An arginine on one strand of the target, flanked by other basic residues and lying near a pair of glutamates, gives this binding site its charged character. The target is a DUF6504 domain-containing protein from the Microgenomates group, and the binder is an antibody Fv.

Target sequence: MYEEINERVTVVAVFKNGHALPYLFNWRGRKYRVEEVNLEHEERRGDELLFCYSISAGGNAYELSFNNRHLVWTLERVWQ

Starting design: VH: EVQLVESGGGLIQPGGSLRLSCAASGLTVGSYGMSWVRQAPGKGLEWVSVILLGGLISYADSVKGRFTISRDNSKNTLYLQMNSLRAEDTAVYYCARPAQERESWGQGTLVTVSS VL: DIQMTQSPSSLSASVGDRVTITCQASQDDYALLNWYQQKPGKAPKLLIYDASIATTGVPSRFSGSGSGTDFTFTISSLQPEDIATYYCQQEKPFSITFGQGTRLEIK

This is the structural model for those sequences.
């Protein structure tokens, strides 16, 4: 079961060779350490490219997106 | 059930080399960040090295240039190659998969560097 | 070059006492601050992450607080099984630092 969140979050990410991997994200004042990246994909939303990550943190699954045009991260959904 | 089992420790003279292995079961080593942490007898914990998601690597200053972390995904095993060993490297070496929930640590393997 | 200064280095207390251990980081780096328990002959066990959040299954007597560079770990009512060494630990992508540890004994 998942919940749509659609909130901007602060992410510490590592960039190497043009590829970003989230390390932790801060959501509502709590820091979630990214423990596994289960899936990555790209999504076009109009003329913007989003880099999407299905990740595990603290026993739950989350979907994060990175908008490379505006340089922002969004928590799209949570699975509990 | 996740298990991490270290091996390869032993007695070695200063200047020698050892390779530690951390065999994993119940998790895929290549899918997680993994680390080595050591503890000298009667002393505190000291982080040694990490390999992050995506394969990025970092070392503590005390071992940089002498130790190499690596993994072999086909064997589901993390390694620590230790060269130019010194007496201060004497410690129990743990491998770990850090996590906020259900963090995994091995039992440790003892490395003794002594004449 | 981040350092974690932990106080006290050792502590002796009676069953039922409130125990407090402090940790000071040399920098505020938007990092995770964690607390570990290590019993003799065992690997460390994570108790508290992100300064104040207990891992599932950790007894409610264990708590953490603080932000920035100053952090506190508390055992509200000490139990005999709490004999251990406790470490604070700061975590960033390329840097993990443990405090020196606090050895806790029962009187």
């Amino acid at each position: 079961m998942y919940e749509e969140i659609n909130e901007r979050v602060t992410v510490v990410a590592v960039f190497k060779n043009g590829h970003a991997l989230p390390y932790l994200f801060n959501w509502r004042g709590r820091k979630y350490r990214v423990e596994e990246v289960n899936l990555e994909h790209e999504e076009r939303r109009g003329d913007e490219l989003l880099f999407c990550y299905s990740i595990s943190a603290g026993g739950n699954a989350y979907e994060l997106s990175f908008n490379n045009r505006h340089l922002v991260w969004t928590l799209e959904r949570v699975w509990q | 059930e996740v298990q991490l089992v270290e091996s390869g420790g032993g007695l070695i003279q200063p200047g020698g080399s050892l390779r530690l292995s951390c065999a994993a079961s119940g998790l895929t080593v290549g899918s997680y960040g993994m680390s080595w942490v050591r503890q000298a007898p009667g002393k505190g914990l000291e982080w040694v090295s990490v390999i992050l998601l995506g394969g990025l690597i970092s070392y503590a200053d005390s071992v940089k240039g002498r130790f190499t972390i690596s993994r072999d995904n086909s064997k589901n095993t993390l390694y620590l190659q230790m060269n130019s060993l010194r007496a201060e490297d004497t410690a129990v070496y743990y491998c770990a998969r850090p996590a906020q929930e259900r963090e995994s640590w091995g039992q440790g393997t003892l490395v003794t560097v002594s004449s | 070059d981040i350092q974690m200064t932990q106080s006290p280095s050792s502590l002796s207390a009676s069953v039922g006492d409130r125990v407090t251990i402090t940790c000071q980081a040399s920098q505020d780096d938007y990092a995770l601050l964690n607390w570990y328990q290590q019993k003799p002959g065992k690997a460390p066990k994570l108790l508290i992450y992100d300064a104040s959040i207990a891992t599932t299954g950790v007894p409610s007597r264990f708590s953490g607080s603080g932000s920035g560079t100053d952090f506190t770990f508390t055992i509200s009512s000490l139990q005999p099984e709490d004999i251990a060494t406790y470490y604070c630990q700061q975590e960033k992508p390329f840097s993990i630092t443990f405090g020196q540890g606090t050895r806790l004994e029962i009187k």

All structures and binding outcomes described here are computed, and none is measured. Numbering runs sequentially along each chain and follows no antibody scheme. Binder residues carry the prefix VH or VL, and residues without one belong to the target. Each candidate is built on the current lead, initially the starting design, and its mutations are carried forward only if it replaces that lead.

The first candidate is VH Leu56Val + VH Arg97Ser + VL Ile53Leu. The original residues respectively lie against Val14 and Lys16, graze Edge residue Glu35, and rest on Arg30. Together the mutations are predicted to weaken binding. VH Val56 and VL Leu53 keep their partners, but VH Ser97 has none, and VL Tyr30 leaves Lys31. These small shifts single out no cause.

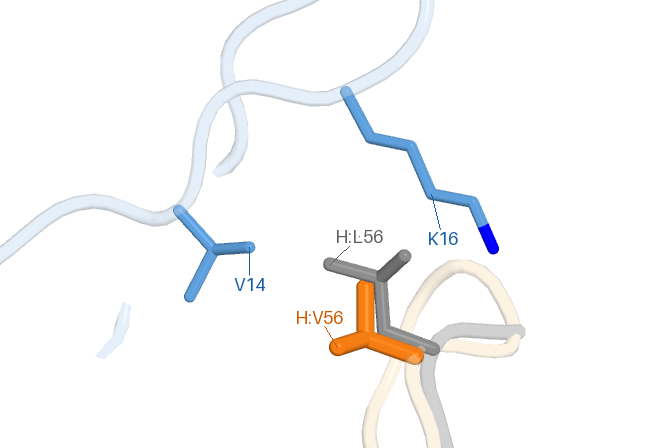
VH Leu56Val beside Val14 and Lys16, with the old side chain in gray, the new one in orange and target residues in blue. Only one of the repeated predictions is pictured each time, with dashes for its possible hydrogen bonds; the text goes by what most predictions agree on, which may be fewer bonds.

VH Ser31Thr + VH Gly54Asp + VL Phe94Met changes a serine that brushes Glu35 and Glu36, a glycine that grazes Leu21 and a phenylalanine resting on Val14. The variant roughly keeps its predicted affinity and is not retained. VH Thr31 meets Glu36, and VH Asp54 hydrogen-bonds to His19 but approaches the like-charged Glu40, while VL Met94 loses Val14. Gains and costs may cancel.

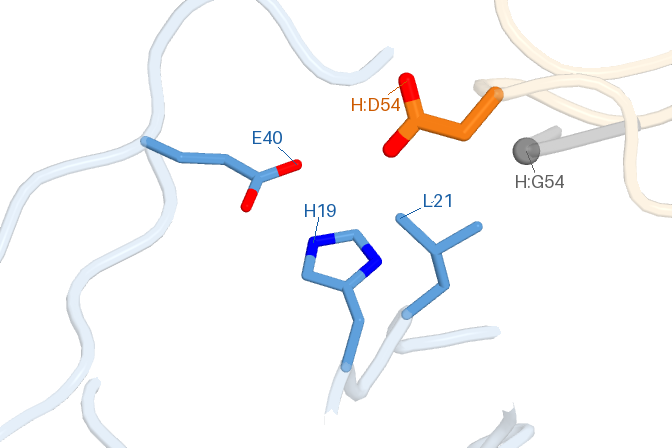
VH Gly54Asp with target His19, Leu21 and Glu40.

In VH Tyr32His + VL Leu32Gln + VL Glu91Asp, the outgoing tyrosine contacts Glu35 and Glu36, the leucine covers Leu24, Lys31 and Arg33, and the glutamate bonds to Tyr23 and Arg33. Against the current lead, the computed outcome is strongly negative. No reliable complex emerges, so new contacts cannot be read. A shorter acid might fail to reach Arg33, although the mutations cannot be separated.

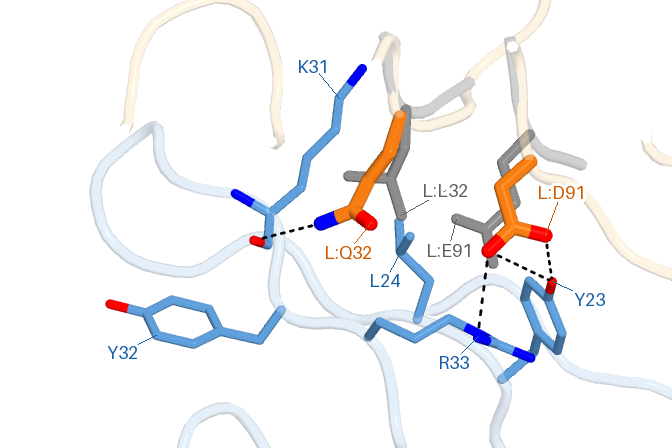
VL Leu32Gln + VL Glu91Asp among target Tyr23, Leu24, Lys31, Tyr32 and Arg33.

VH Leu56Asp replaces the leucine lying against Val14 and Lys16. This CDR-H2 mutation is predicted to favor binding, and the candidate becomes the current lead. The aspartate forms a salt bridge with Lys16, and VH Leu53 and the VH Gly54 backbone engage Tyr23. Pairing with the lysine's charge probably outweighs the lost contacts, which include the VL Glu91 hydrogen bond to Tyr23.

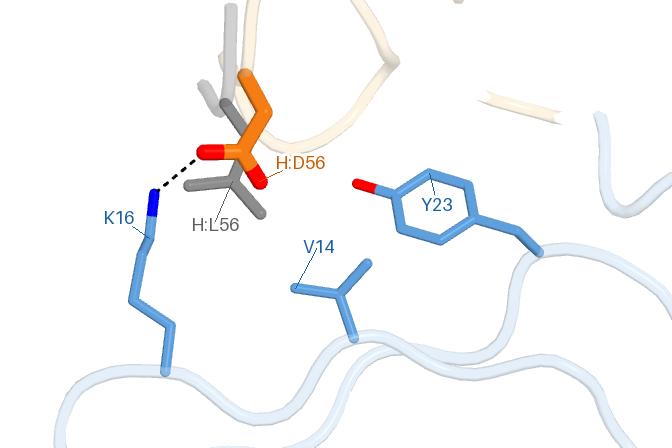
VH Leu56Asp with target Val14, Lys16 and Tyr23.

VH Arg102Leu + VL Tyr30Val alters an arginine with no stable partner and a tyrosine that spans Thr10, Val12, Leu24 and Lys31 and hydrogen-bonds to Asn26. The pair weakens modelled binding. VH Leu102 stays clear of the target, VL Val30 only grazes Lys31, and the newly acquired Tyr23 contacts disappear. Valine is probably too small to cover the ring's surface.

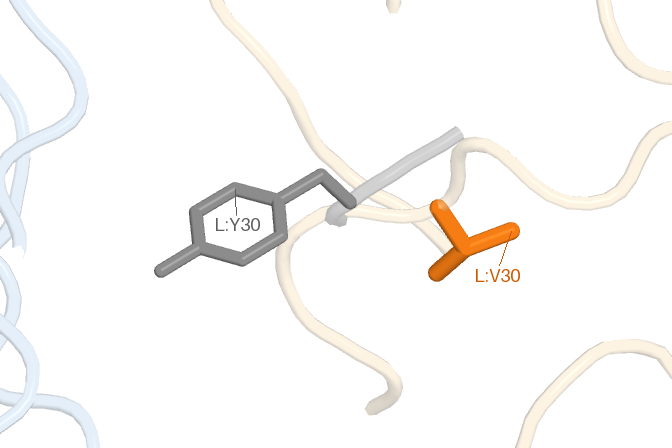
VL Tyr30Val, with the old binder laid onto the new pose and no target residue close enough to draw.

VH Ser31Gln + VL Glu91Gly + VL Phe94Tyr affects the serine near Glu35 and Glu36, the glutamate paired with Arg33 and the ring on Val14. This variant loses much of its predicted affinity and cannot be placed on the target with confidence. Glycine cannot form the salt bridge, a plausible cause, though the other mutations may contribute.

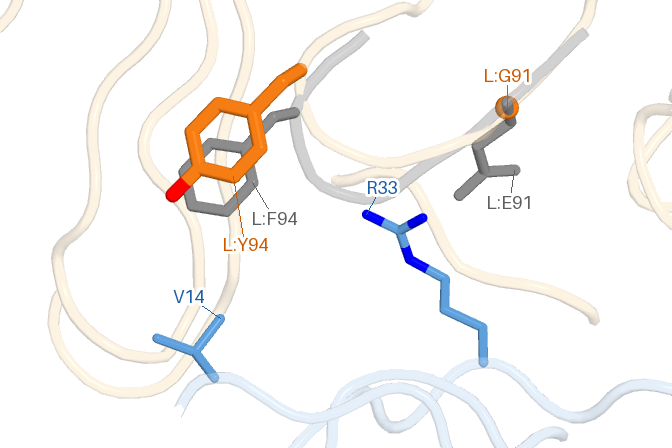
VL Phe94Tyr + VL Glu91Gly, laid onto the earlier design's pose, with target Val14 and Arg33.

The next candidate is VH Tyr32His + VH Gln100Glu + VL Pro93Leu. The tyrosine hydrogen-bonds to Glu36, the glutamine contacts Arg33, Glu35 and the Lys31 backbone, and the proline rests on Tyr23. The computed outcome is positive for binding, and all three mutations enter the current lead. VH Glu100 forms a salt bridge with Arg30 and touches Gly58, while VH His32 and VL Leu93 stay against Glu36 and Tyr23. VH Ser31 now hydrogen-bonds to Glu36, and VL Tyr49 to the backbone of Lys31 and Arg33. The added charge pair may help, but its share is not isolated.

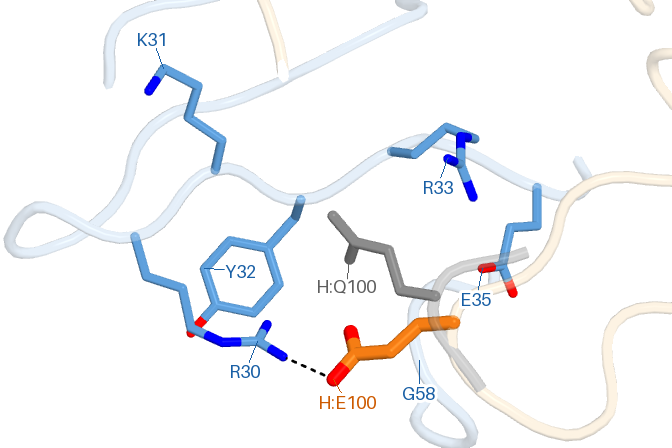
VH Gln100Glu with target Arg30, Lys31, Tyr32, Arg33, Glu35 and Gly58.

VL Leu33Phe + VL Ser95Thr changes two residues without lasting target contacts. Within their binding loops, these mutations are predicted to favor binding, and both join the current lead. Neither new side chain engages the target. The VL Asp29 backbone gains a hydrogen bond to Lys31, while VL Asp50 loses its salt bridge to that lysine. The contacts do not explain the gain, which may reflect altered loop support.

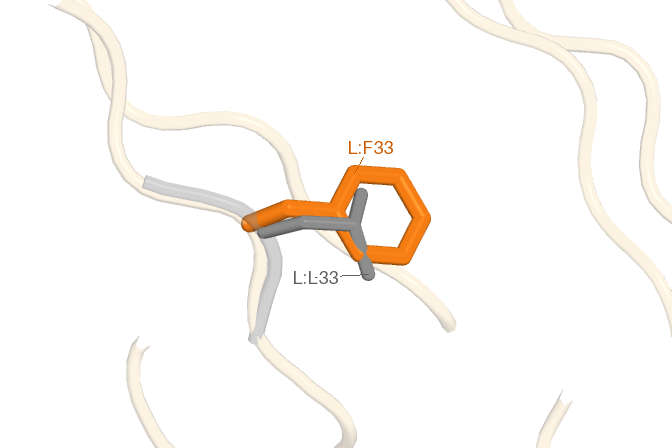
VL Leu33Phe, with no target residue near enough to be drawn.

VL Asp50Met replaces an aspartate that lies against Lys31 and hydrogen-bonds to its backbone. The mutation greatly weakens predicted binding. Methionine instead contacts Tyr32 and, through its backbone, Arg30. VH Glu100 switches from Arg30 to Arg33, close to the like-charged Glu35, and VH Ser31 loses Glu36. The short polar side chain appears to help hold the wider interface in register.

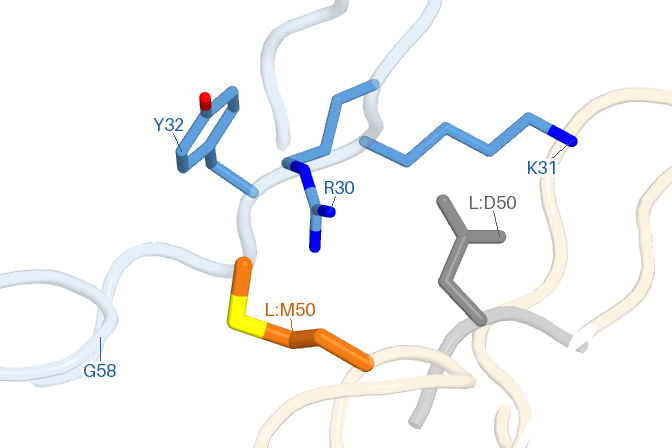
VL Asp50Met with target Arg30, Lys31, Tyr32 and Gly58.

VL Tyr49Glu changes the framework tyrosine that rests on Lys31 and bonds to the backbone of Lys31 and Arg33. The variant loses predicted affinity. Glutamate merely brushes Arg30, and the VL Asp29 hydrogen bond goes, although VL Asp50 regains its salt bridge. Even beside this basic strand, added negative charge seems a poor substitute for tyrosine's reach and packing.

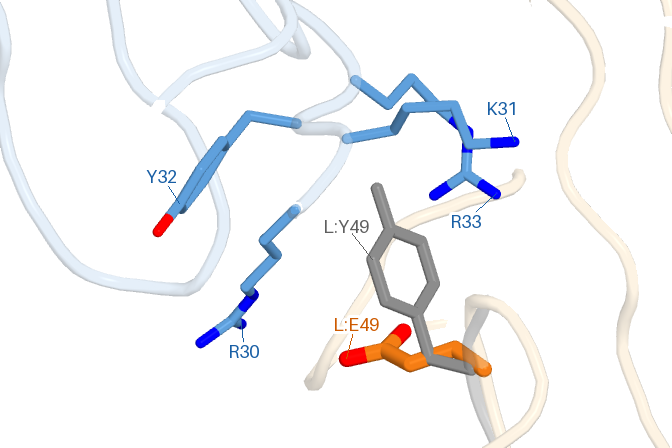
VL Tyr49Glu with target Arg30, Lys31, Tyr32 and Arg33.

VH Gly55Met + VL Leu93Val involves two neighbours of Tyr23, the glycine just reaching it and the leucine packed against it. Relative to the current lead, the computed outcome is negative. VH Met55 finds no partner, VL Val93 keeps Tyr23 and adds Val12, and VH Pro98 loses its contact with Arg33. Reduced flexibility at the former glycine could matter, but the contacts leave the cause open.

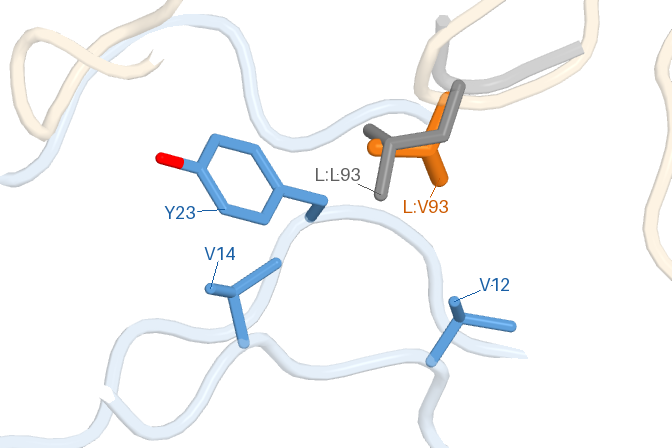
VL Leu93Val with target Val12, Val14 and Tyr23.

VL Asp29Glu lengthens a residue whose backbone hydrogen-bonds to Lys31. This CDR-L1 mutation has an essentially neutral influence on modelled binding and is not retained. The bond persists, presumably because a main-chain contact depends little on side-chain length.

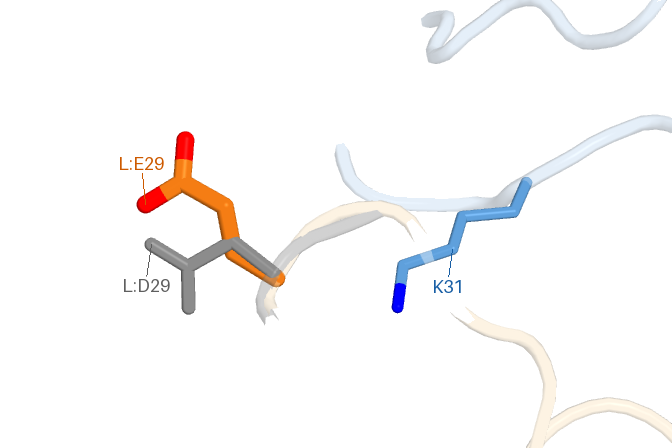
VL Asp29Glu beside target Lys31.

VH Arg97Phe + VL Glu91Ile replaces the arginine at the edge of Glu35 and the glutamate paired with Arg33. The mutations sharply weaken predicted binding, leaving no dependable pose. Aspartate, glycine and isoleucine in place of VL Glu91 all accompany this result. That suggests a need for both charge and length, although each comes with other mutations.

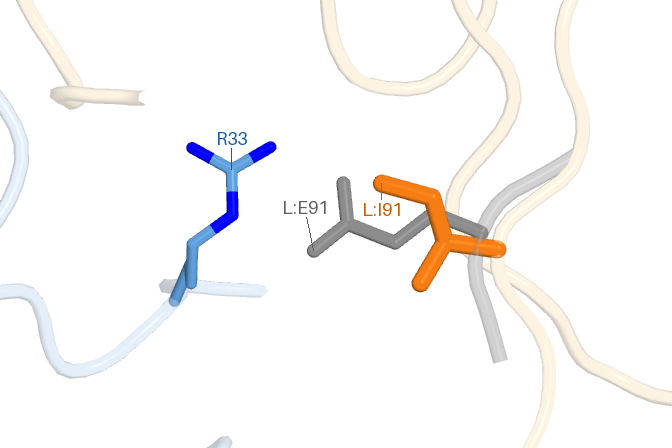
VL Glu91Ile, laid onto the earlier design's pose, with target Arg33.

In VH Ser31Ala + VL Leu93Arg, the outgoing serine hydrogen-bonds to Glu36 and the leucine lies on Tyr23. The variant suffers a large loss of predicted affinity. Alanine only skims Glu35 and Glu36, and arginine makes no stable contact. The missing hydroxyl and the lost nonpolar packing may both contribute.

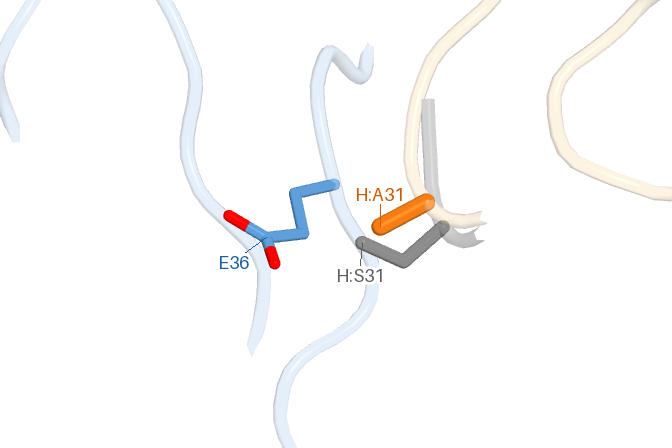
VH Ser31Ala beside target Glu36.

VL Leu32Tyr + VL Leu93Ala changes one leucine set against Leu24, Lys31 and Arg33 and another against Tyr23. Compared with the current lead, the computed outcome is strongly negative. VL Tyr32 keeps the same neighbours, but VL Ala93 loses Tyr23, VH Ser31 leaves Glu36, and VH Glu100 approaches the charge of Glu35. Extra bulk at one position and a gap at the other may shift the binder.

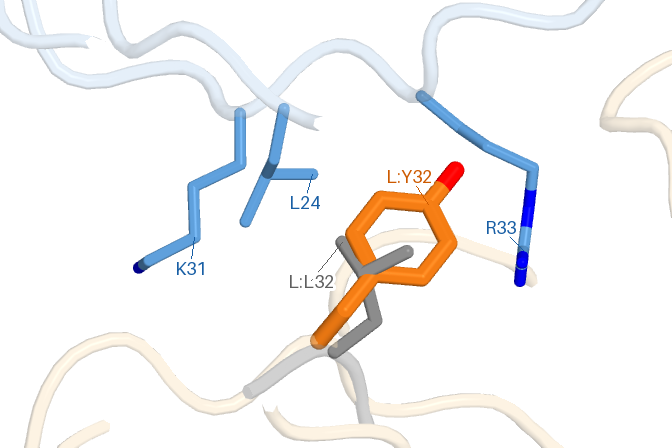
VL Leu32Tyr with target Leu24, Lys31 and Arg33.

VH Glu100Pro + VL Asn34Tyr alters the glutamate that pairs with Arg30 and bonds through its backbone to Glu35, and an asparagine that grazes Arg33. These binding-loop mutations are predicted to disfavor binding. Proline simply rests on Glu35, and VL Tyr34 remains marginal. Proline's lack of both a charge and a backbone amide hydrogen offers a likely, though unisolated, explanation.

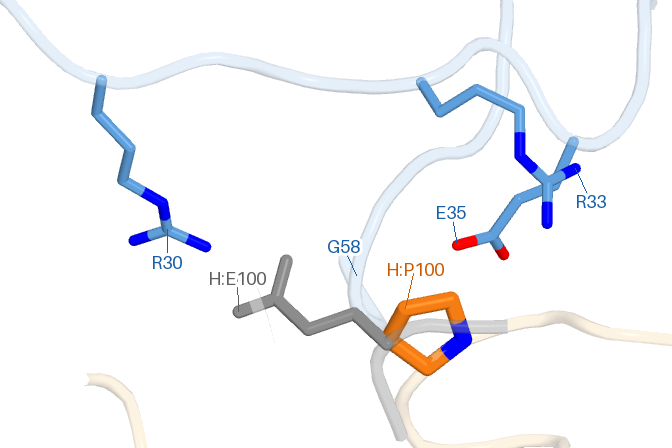
VH Glu100Pro with target Arg30, Arg33, Glu35 and Gly58.

The best design overall carries VH Tyr32His + VH Leu56Asp + VH Gln100Glu + VL Leu33Phe + VL Pro93Leu + VL Ser95Thr. It is predicted to bind far better than the starting design, through a confidently modelled interface.

Final design: VH: EVQLVESGGGLIQPGGSLRLSCAASGLTVGSHGMSWVRQAPGKGLEWVSVILLGGDISYADSVKGRFTISRDNSKNTLYLQMNSLRAEDTAVYYCARPAEERESWGQGTLVTVSS VL: DIQMTQSPSSLSASVGDRVTITCQASQDDYALFNWYQQKPGKAPKLLIYDASIATTGVPSRFSGSGSGTDFTFTISSLQPEDIATYYCQQEKLFTITFGQGTRLEIK

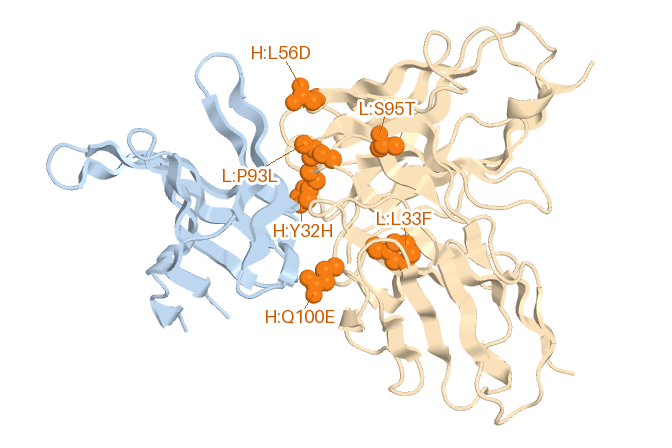
The whole final complex, with the target in pale blue, the binder in pale orange and side chains that differ from the start as orange spheres.

Against this target, the predictions favor acids placed opposite particular basic residues: VH Asp56 at Lys16, VH Glu100 at Arg30 and VL Glu91 at Arg33, although only the first is tested alone. They also favor polar side chains that reach the strand backbone at Lys31 and Arg33, with single mutations supporting both VL Tyr49 and VL Asp50. Combined mutations suggest, less firmly, a small hydroxyl at VH 31 for Glu36, an aromatic ring at VL 30, and leucine-sized nonpolar groups at VL 32 and VL 93 for Leu24 and Tyr23. VL Phe33 and VL Thr95 are favored as a pair despite making no direct contact. The predictions argue against exchanging the polar anchors for hydrophobic groups, shortening VL Glu91, or adding negative charge at the expense of hydrogen bonds to the target's backbone.